# Mutating a nanobody against a biofilm regulator

The target is the master regulator for biofilm formation from Paenibacillaceae.

Target sequence: MEHFTNTEMVVREDILAKTKELAQLLTTSTEVQFYQQAERQIATNEHIQTLISAIKKKQKEIVAFEKFDNEVMVKKIEKEIEDLQDELDNIPIVREFQQSQVDINYQLQLVMSVIRDTIADKINVEAGETPPPSTCSE

Starting nanobody, numbered sequentially along the chain: EVQLVESGGGVVQPGGSLRLSCVASRIVHLGIRIAWYRQTPGNQRDWLATIKLAKKIEYADSVKGRFTVSRDNAKNTVYLQMNSLRPEDTALYYCRDESTDYWGQGTLVTVSS

In silico complex, binder last:
């Protein structure tokens, strides 16, 4: 039977508990639920999986021809990958899945920047430094 | 529609170094031709470098020797290593998939004392 010392576990446990609460809240978001639905549809779609496998195989081929300095074949395979990627990207559930990854990643970056800014503000008040800039885009 | 996410921006002193990352939203892979651009307020986006899937690289003269692009295909990530940074390098840095014309949202780099 394993035992914990209460002093160290209480400090880590409090932070861990808050982190788990935050993660659970994030997983109930519409963006995460949609991602999970799209992921399941993609995983069971034979056509999509065939396209994914073909692209991965061609990526391995490029590495081999790169080692031989065969630029003609590298360019040919790059074109073939582009064509397969275009076909994949035109499938609606693939488009939606890719957008949901971007949305989730943005939400995570926002959460992390709030945490960083909060900590930096505390440090900067004591040290007189400016906080790091947050990244924002269009 | 946006498939690329930049990260690694921040505040750095002149002469310092910073590494930016560009990650694709992924079913399969980061794009075949990935480029780095930067933009200062009131100006157009300036091309910095392009890296292909086979790792062939081209650099703009303005950053040659100071910036290095690399890619890790296992992690579907492209990096921009910036060394000997100058205040003139202060900008919003974007990655772009030149094959599909997707742009990332940008990461801010500030070079100041």
């Amino acid at each position: 039977m394993e035992h914990f010392t209460n002093t160290e576990m209480v400090v880590r446990e409090d932070i861990l508990a808050k982190t788990k609460e935050l993660a659970q809240l994030l997983t109930t978001s519409t963006e995460v639920q949609f991602y999970q639905q799209a992921e399941r549809q993609i995983a069971t779609n034979e056509h999509i999986q065939t396209l994914i496998s073909a692209i991965k195989k061609k990526q391995k081929e490029i590495v081999a021809f790169e080692k031989f300095d065969n630029e003609v074949m590298v360019k040919k395979i790059e074109k073939e990958i582009e064509d397969l990627q275009d076909e994949l990207d035109n499938i609606p559930i693939v488009r939606e899945f890719q957008q949901s990854q971007v949305d989730i990643n943005y939400q995570l970056q926002l959460v992390m920047s709030v945490i960083r800014d909060t900590i930096a503000d505390k440090i900067n008040v004591e040290a007189g430094e400016t906080p790091p800039p947050s990244t924002c885009s269009e | 529609e946006v498939q690329l996410v930049e990260s690694g921006g921040g505040v750095v002193q002149p002469g310092g170094s910073l590494r930016l990352s560009c990650v694709a939203s992924r079913i399969v892979h980061l794009g075949i031709r990935i480029a780095w651009y930067r933009q200062t307020p009131g100006n157009q986006r300036d091309w910095l470098a392009t890296i292909k899937l086979a790792k062939k690289i081209e650099y703009a003269d303005s950053v040659k020797g100071r910036f290095t692009v690399s890619r890790d295909n296992a992690k579907n990530t492209v990096y921009l290593q910036m060394n000997s940074l100058r205040p003139e390098d202060t900008a919003l840095y974007y990655c772009r998939d030149e094959s599909t014309d997707y742009w990332g949202q940008g990461t801010l780099v500030t070079v100041s004392s």

All structures and effects here are computed rather than measured, with each effect found by comparing how predicted interfaces score.

## The CDR1 and CDR2 loops

What does R33N do in the binder's CDR1? The predicted effect is negative, so the starting design remains the incumbent. R33 has no consistent partner on the target, yet with the shorter, neutral asparagine the nanobody cannot be placed with confidence. The contacts do not explain why.

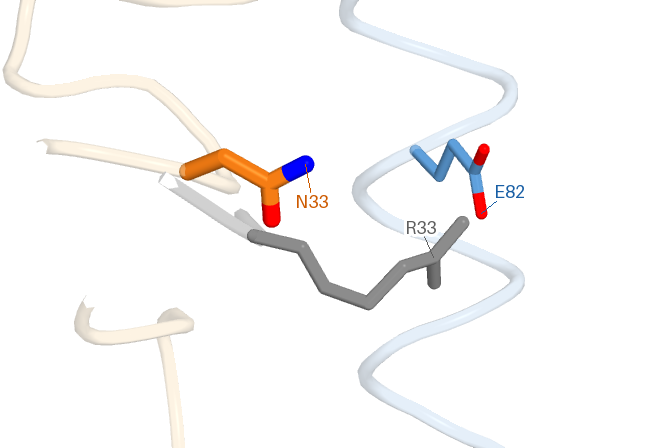
R33N near target E82, with the old side chain in gray, the new one in orange and target residues in blue. Here and below, any dashes link polar atoms that lie close in one sampled model; the description keeps to bonds found in a majority of the models.

How does L53P fare in CDR2? This candidate is inferior by the score and is dropped. L53 only brushes target Q59 and I62, but the proline version has no reliable binding pose. Proline restricts the backbone and lacks an amide hydrogen, so it may distort the loop.

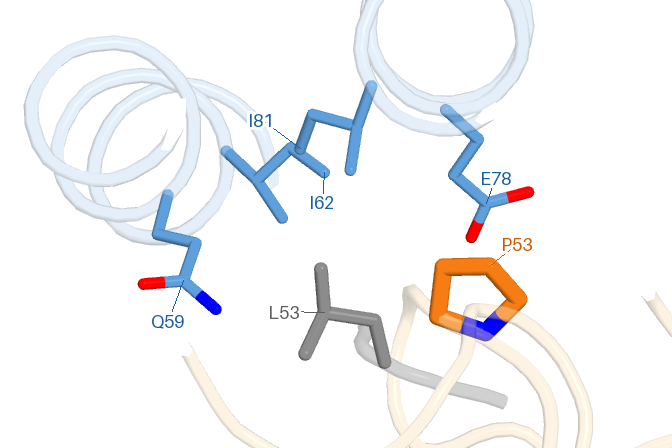
L53P laid onto the earlier pose, beside target Q59, I62, E78 and I81.

What follows from H29Y in CDR1? The modelled interaction gets stronger, and this candidate becomes the incumbent. H29 rests against target Q59, whereas the tyrosine holds no lasting contact. The gains appear nearby, where binder R26 now packs against target Q98 and the backbone of binder I27 hydrogen-bonds to it. The larger ring may act indirectly, by shaping the loop.

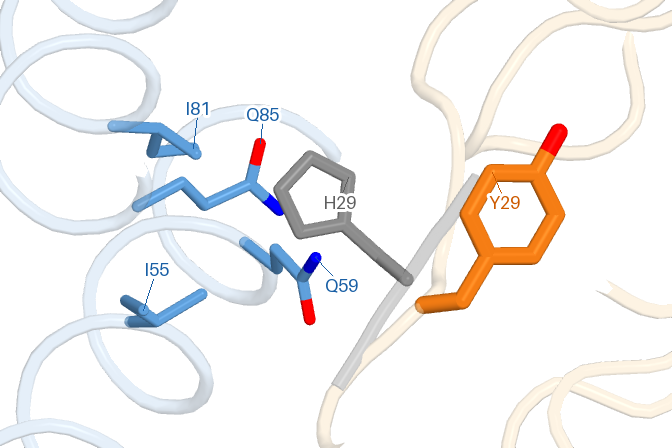
H29Y with target I55, Q59, I81 and Q85.

## The start of CDR1

What happens with I27D? It is predicted to be severely damaging and is discarded. I27 sits among target I42, I52, V94 and F97, with its backbone bonded to target Q98. With aspartate, no confident arrangement emerges, probably because a charge is costly to bury among hydrophobic side chains.

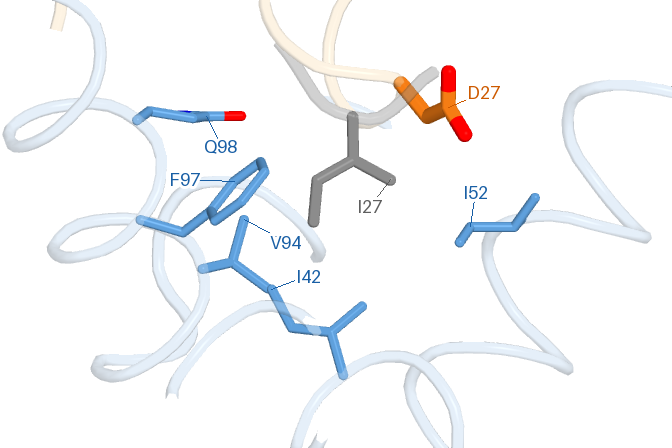
I27D laid onto the earlier pose, among target I42, I52, V94, F97 and Q98.

How does R26G + R33L compare with the incumbent? It is far inferior by the score, and neither mutation is kept. In the incumbent, R26 lies against target Q85 and Q98, hydrogen-bonds to Q85 and forms a salt bridge with target D89, while R33 now pairs with target E78. The candidate has no dependable pose. Removing both positive charges from an acidic surface is a plausible cause, though the two effects cannot be separated.

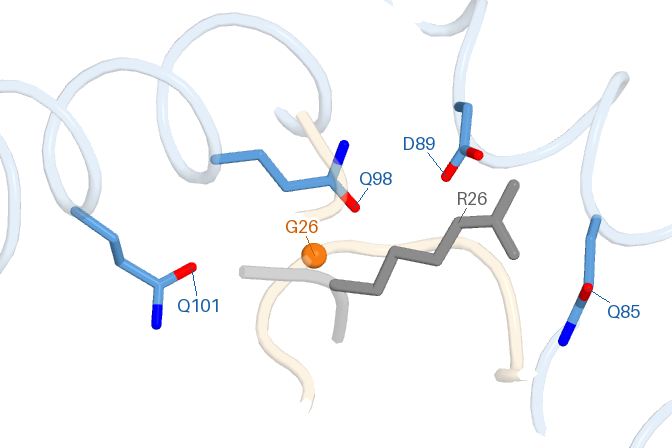
R26G laid onto the earlier pose, with target Q85, D89, Q98 and Q101.

And R26Q + K52M, which spans both loops? The modelled interaction gets much weaker, so the incumbent stands. Glutamine can hydrogen-bond but cannot replace the salt bridge from R26 to target D89, and methionine removes the charge of K52, which grazes target E66. Again the complex is not confidently predicted. Lost charge may be responsible, but neither mutation is tested alone.

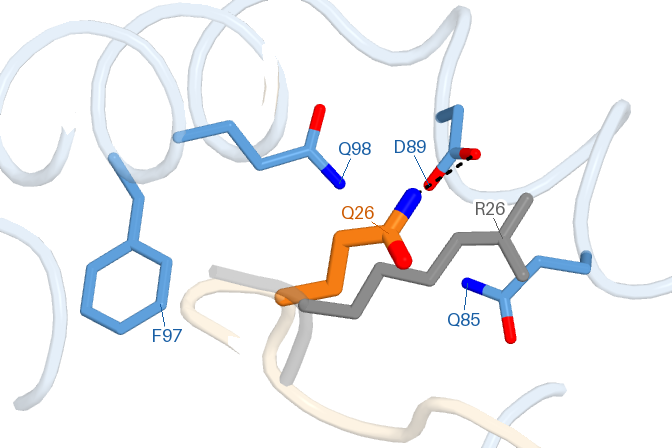
R26Q with target Q85, D89, F97 and Q98.

## The surface around target Q59, E66 and E78

What is the effect of L30S + A54G? The pair is predicted to be helpful and is carried forward. L30 leans on target Q59, while serine hydrogen-bonds to it, as does the backbone of binder Y29 now. G54 gives up alanine's packing against target E66 but keeps the backbone hydrogen bond, and binder V28 loses touch with target I52. A small hydroxyl seems well matched to a glutamine amide, although the credit could belong to either mutation.

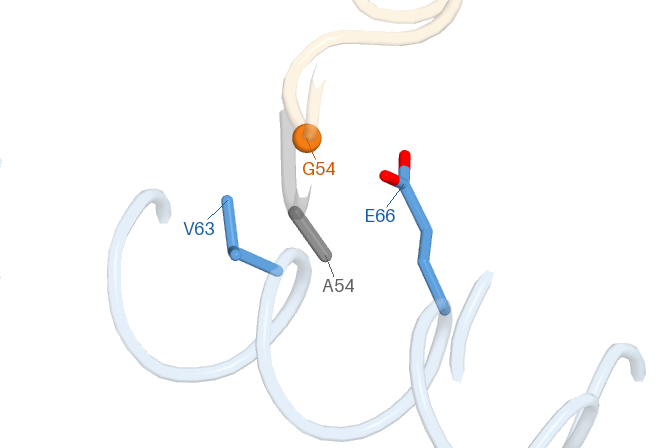
A54G with target V63 and E66.

What about S30R at the same CDR1 site? It is predicted to be tolerated, with about no change, so serine stays. Arginine packs against target Q59 in place of serine's hydrogen bond. Nearby contacts are traded: the backbone bond to target Q59 moves from binder Y29 to V28, and the one to target Q85 from binder V28 to I27. These exchanges appear to cancel out.

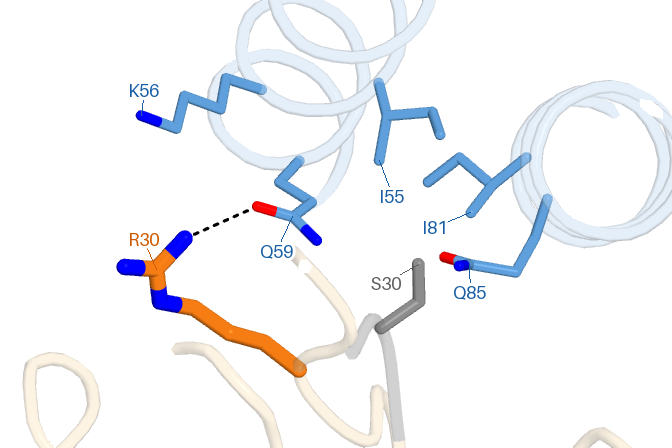
S30R with target I55, K56, Q59, I81 and Q85.

How does the interface respond to L53Y? The predicted effect is negative, and leucine is retained. L53 now packs against target Q59 and V63, whereas tyrosine lies against Q59 and I62 and hydrogen-bonds to Q59. Elsewhere, binder S30 loses its bond to target Q59, binder I32 its contact with target I62, and binder S99 its bond to target E78. The bulkier ring seems to gain its contacts at the expense of others.

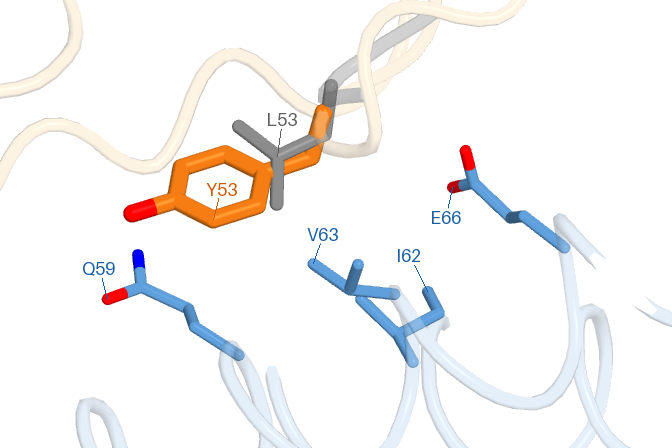
L53Y with target Q59, I62, V63 and E66.

What does R33N do in the present incumbent? It is again predicted to be harmful and is set aside. Here R33 has a salt bridge to target E78, which asparagine hardly reaches. The nanobody shifts, losing the hydrogen bonds from its I27, S30 and S99 to target Q98, Q59 and E78, respectively. Since this mutation also hurts where there is no bridge to lose, arginine may support the binder's own conformation too.

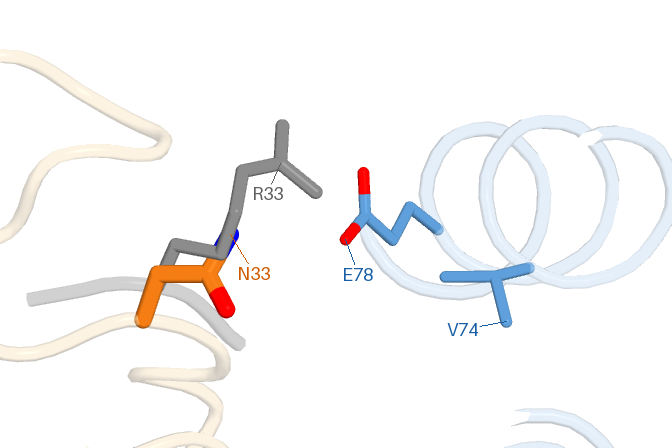
R33N with target V74 and E78.

Where does K55Y in CDR2 lead? The candidate is superior by the score and takes over as incumbent. K55 has no stable contact, but tyrosine settles against target V63, plausibly covering a hydrophobic spot. The pose moves, so that binder S30 bonds to target Q85 and binder I32 leaves target I62 and meets E82. The gain comes despite lost salt bridges from binder R33 and K52 to target E78 and E71.

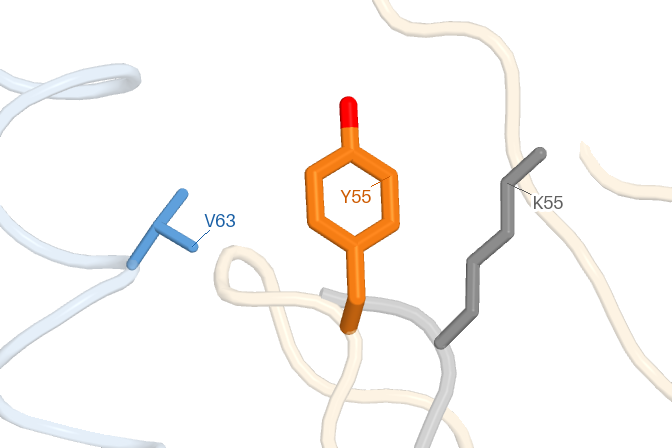
K55Y with target V63.

What comes of Y29F, which removes a hydroxyl? The predicted effect is strongly negative, so tyrosine stays. Both residues bond to target Q59 through the backbone. The pose changes and binder L53 gains contact with target I81, but nothing in the contacts accounts for so large a drop. The hydroxyl might help hold the loop in shape.

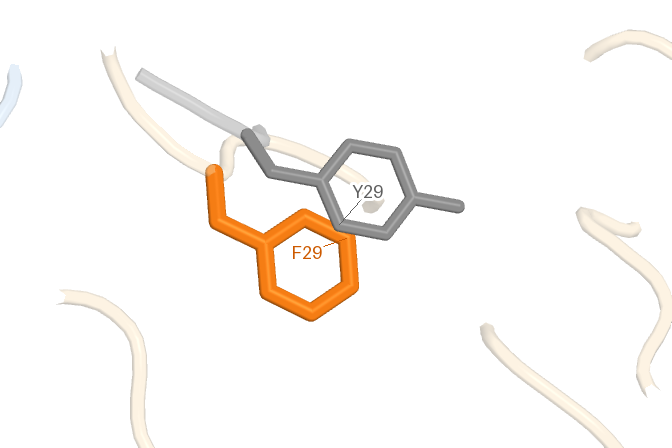
Y29F, with no target residue near enough to be drawn.

How does S30G turn out? The modelled interaction gets weaker, and the mutation is not kept. The serine's hydrogen bond to target Q85 is replaced by one from the glycine backbone, so the contacts say little. Because arginine is tolerated here, the cost may come from glycine's flexibility more than from the missing hydroxyl.

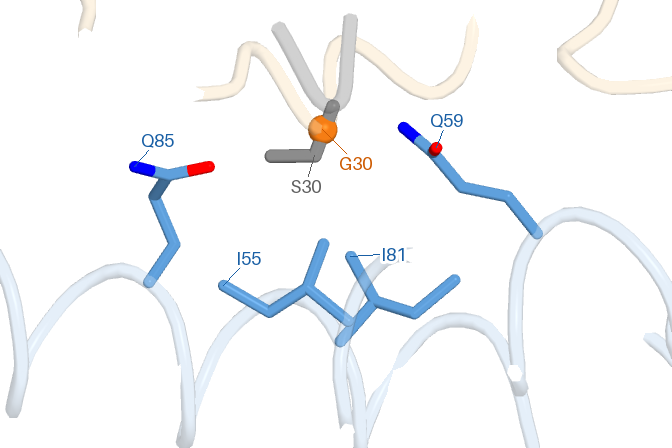
S30G with target I55, Q59, I81 and Q85.

What does G54H bring to CDR2? It is predicted to be very harmful, leaving the incumbent in place. G54 bonds to target E66 through its backbone, while histidine loses that bond and only skims target V63. Binder L53 also parts from target I62, and binder K56 loses its salt bridge to target D69. This turn probably needs a small residue to lie close to the helix.

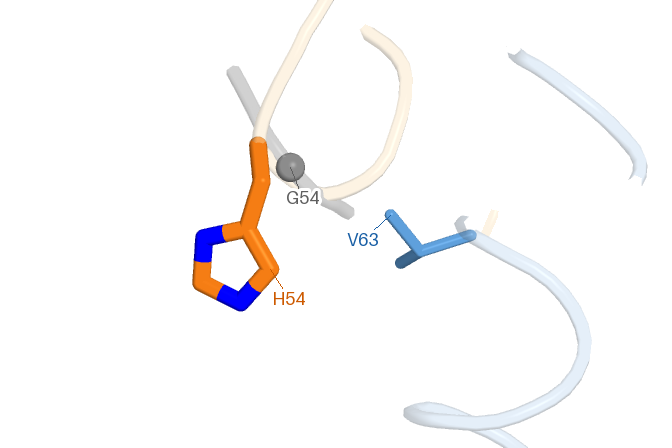
G54H near target V63, with the old binder laid onto the new pose.

## The target helix bearing E82, and the interface rim

What is the result of I32F in CDR1? It is predicted to be advantageous and joins the incumbent. I32 contacts target E78 and E82, and phenylalanine keeps both while also reaching target I81. Binder Y55 gains a backbone bond to target E66, and binder S30 loses its bond to target Q85. The broad ring likely covers more of the nonpolar surface formed by the isoleucine and the glutamate stems.

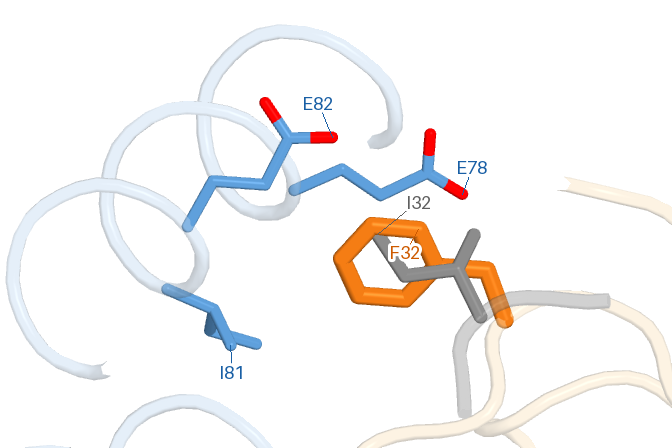
I32F with target E78, I81 and E82.

How does E58N in CDR2 compare? It is predicted to be harmless but about neutral, and is not adopted. Neither side chain keeps contact with the target. Binder R33 regains its salt bridge to target E78 while binder Y55 and K56 lose backbone bonds to target E66, changes that may offset each other.

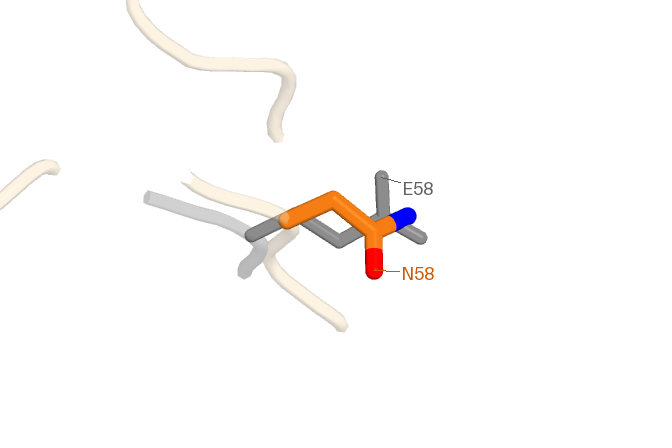
E58N, with no target residue close enough to show.

What does R26K + I34M + K56S + T100H do across the three loops? The modelled interaction gets stronger, and all four mutations are kept. K26 preserves arginine's salt bridge to target D89 and its packing against target Q98. M34, like I34, has no steady partner. S56 gives up lysine's salt bridge to target D69 and adds a hydrogen bond to target E66, retaining the backbone bond and packing there. In CDR3, H100 hydrogen-bonds to target E82, where T100 has no lasting contact, and binder S25 gains a bond to target N105. The added polar contacts may explain the gain, but no single mutation can be credited.

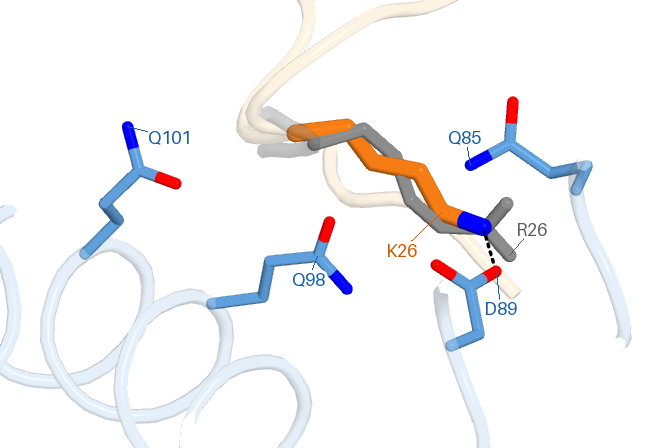
R26K with target Q85, D89, Q98 and Q101.

## The whole interface

This last candidate is the best overall and is far superior to the start by the score, with a confidently predicted interface. It carries R26K + H29Y + L30S + I32F + I34M + A54G + K55Y + K56S + T100H.

Final sequence: EVQLVESGGGVVQPGGSLRLSCVASKIVYSGFRMAWYRQTPGNQRDWLATIKLGYSIEYADSVKGRFTVSRDNAKNTVYLQMNSLRPEDTALYYCRDESHDYWGQGTLVTVSS

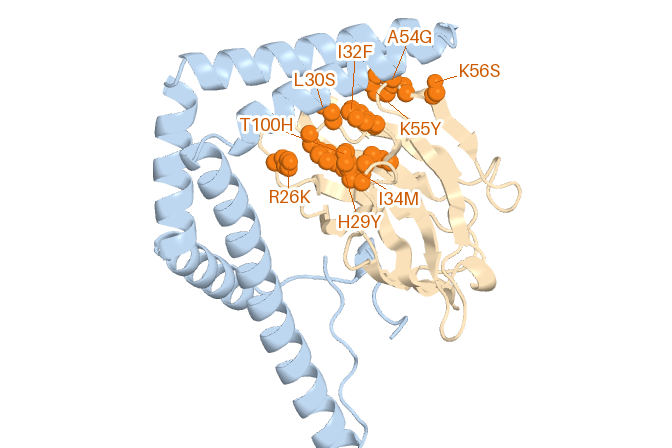
The final complex, with the target in pale blue, the binder in pale orange and side chains that differ from the start as orange spheres.

The predictions favor a binder anchored by CDR1, with hydrophobic I27 among target I42, I52, V94 and F97, and aromatic F32 across target E78, I81 and E82. Position 26 appears to want arginine or lysine facing target D89, though it is only ever changed alongside other residues. Tyrosine is preferred at binder position 29, and serine or arginine serves at 30.

In CDR2, the predictions favor leucine at 53, a small residue at 54 and tyrosine at 55 against target V63, with the loop backbone hydrogen-bonding to target E66. Polar contacts from binder H100 to target E82, and from framework Q3 and S25 to target N105, complete the modelled interface.

The binder changes to avoid are aspartate at 27, proline or tyrosine at 53, bulk at 54, glycine at 30, phenylalanine at 29, asparagine at 33, and removing the positive charge at 26 together with that at 33 or 52.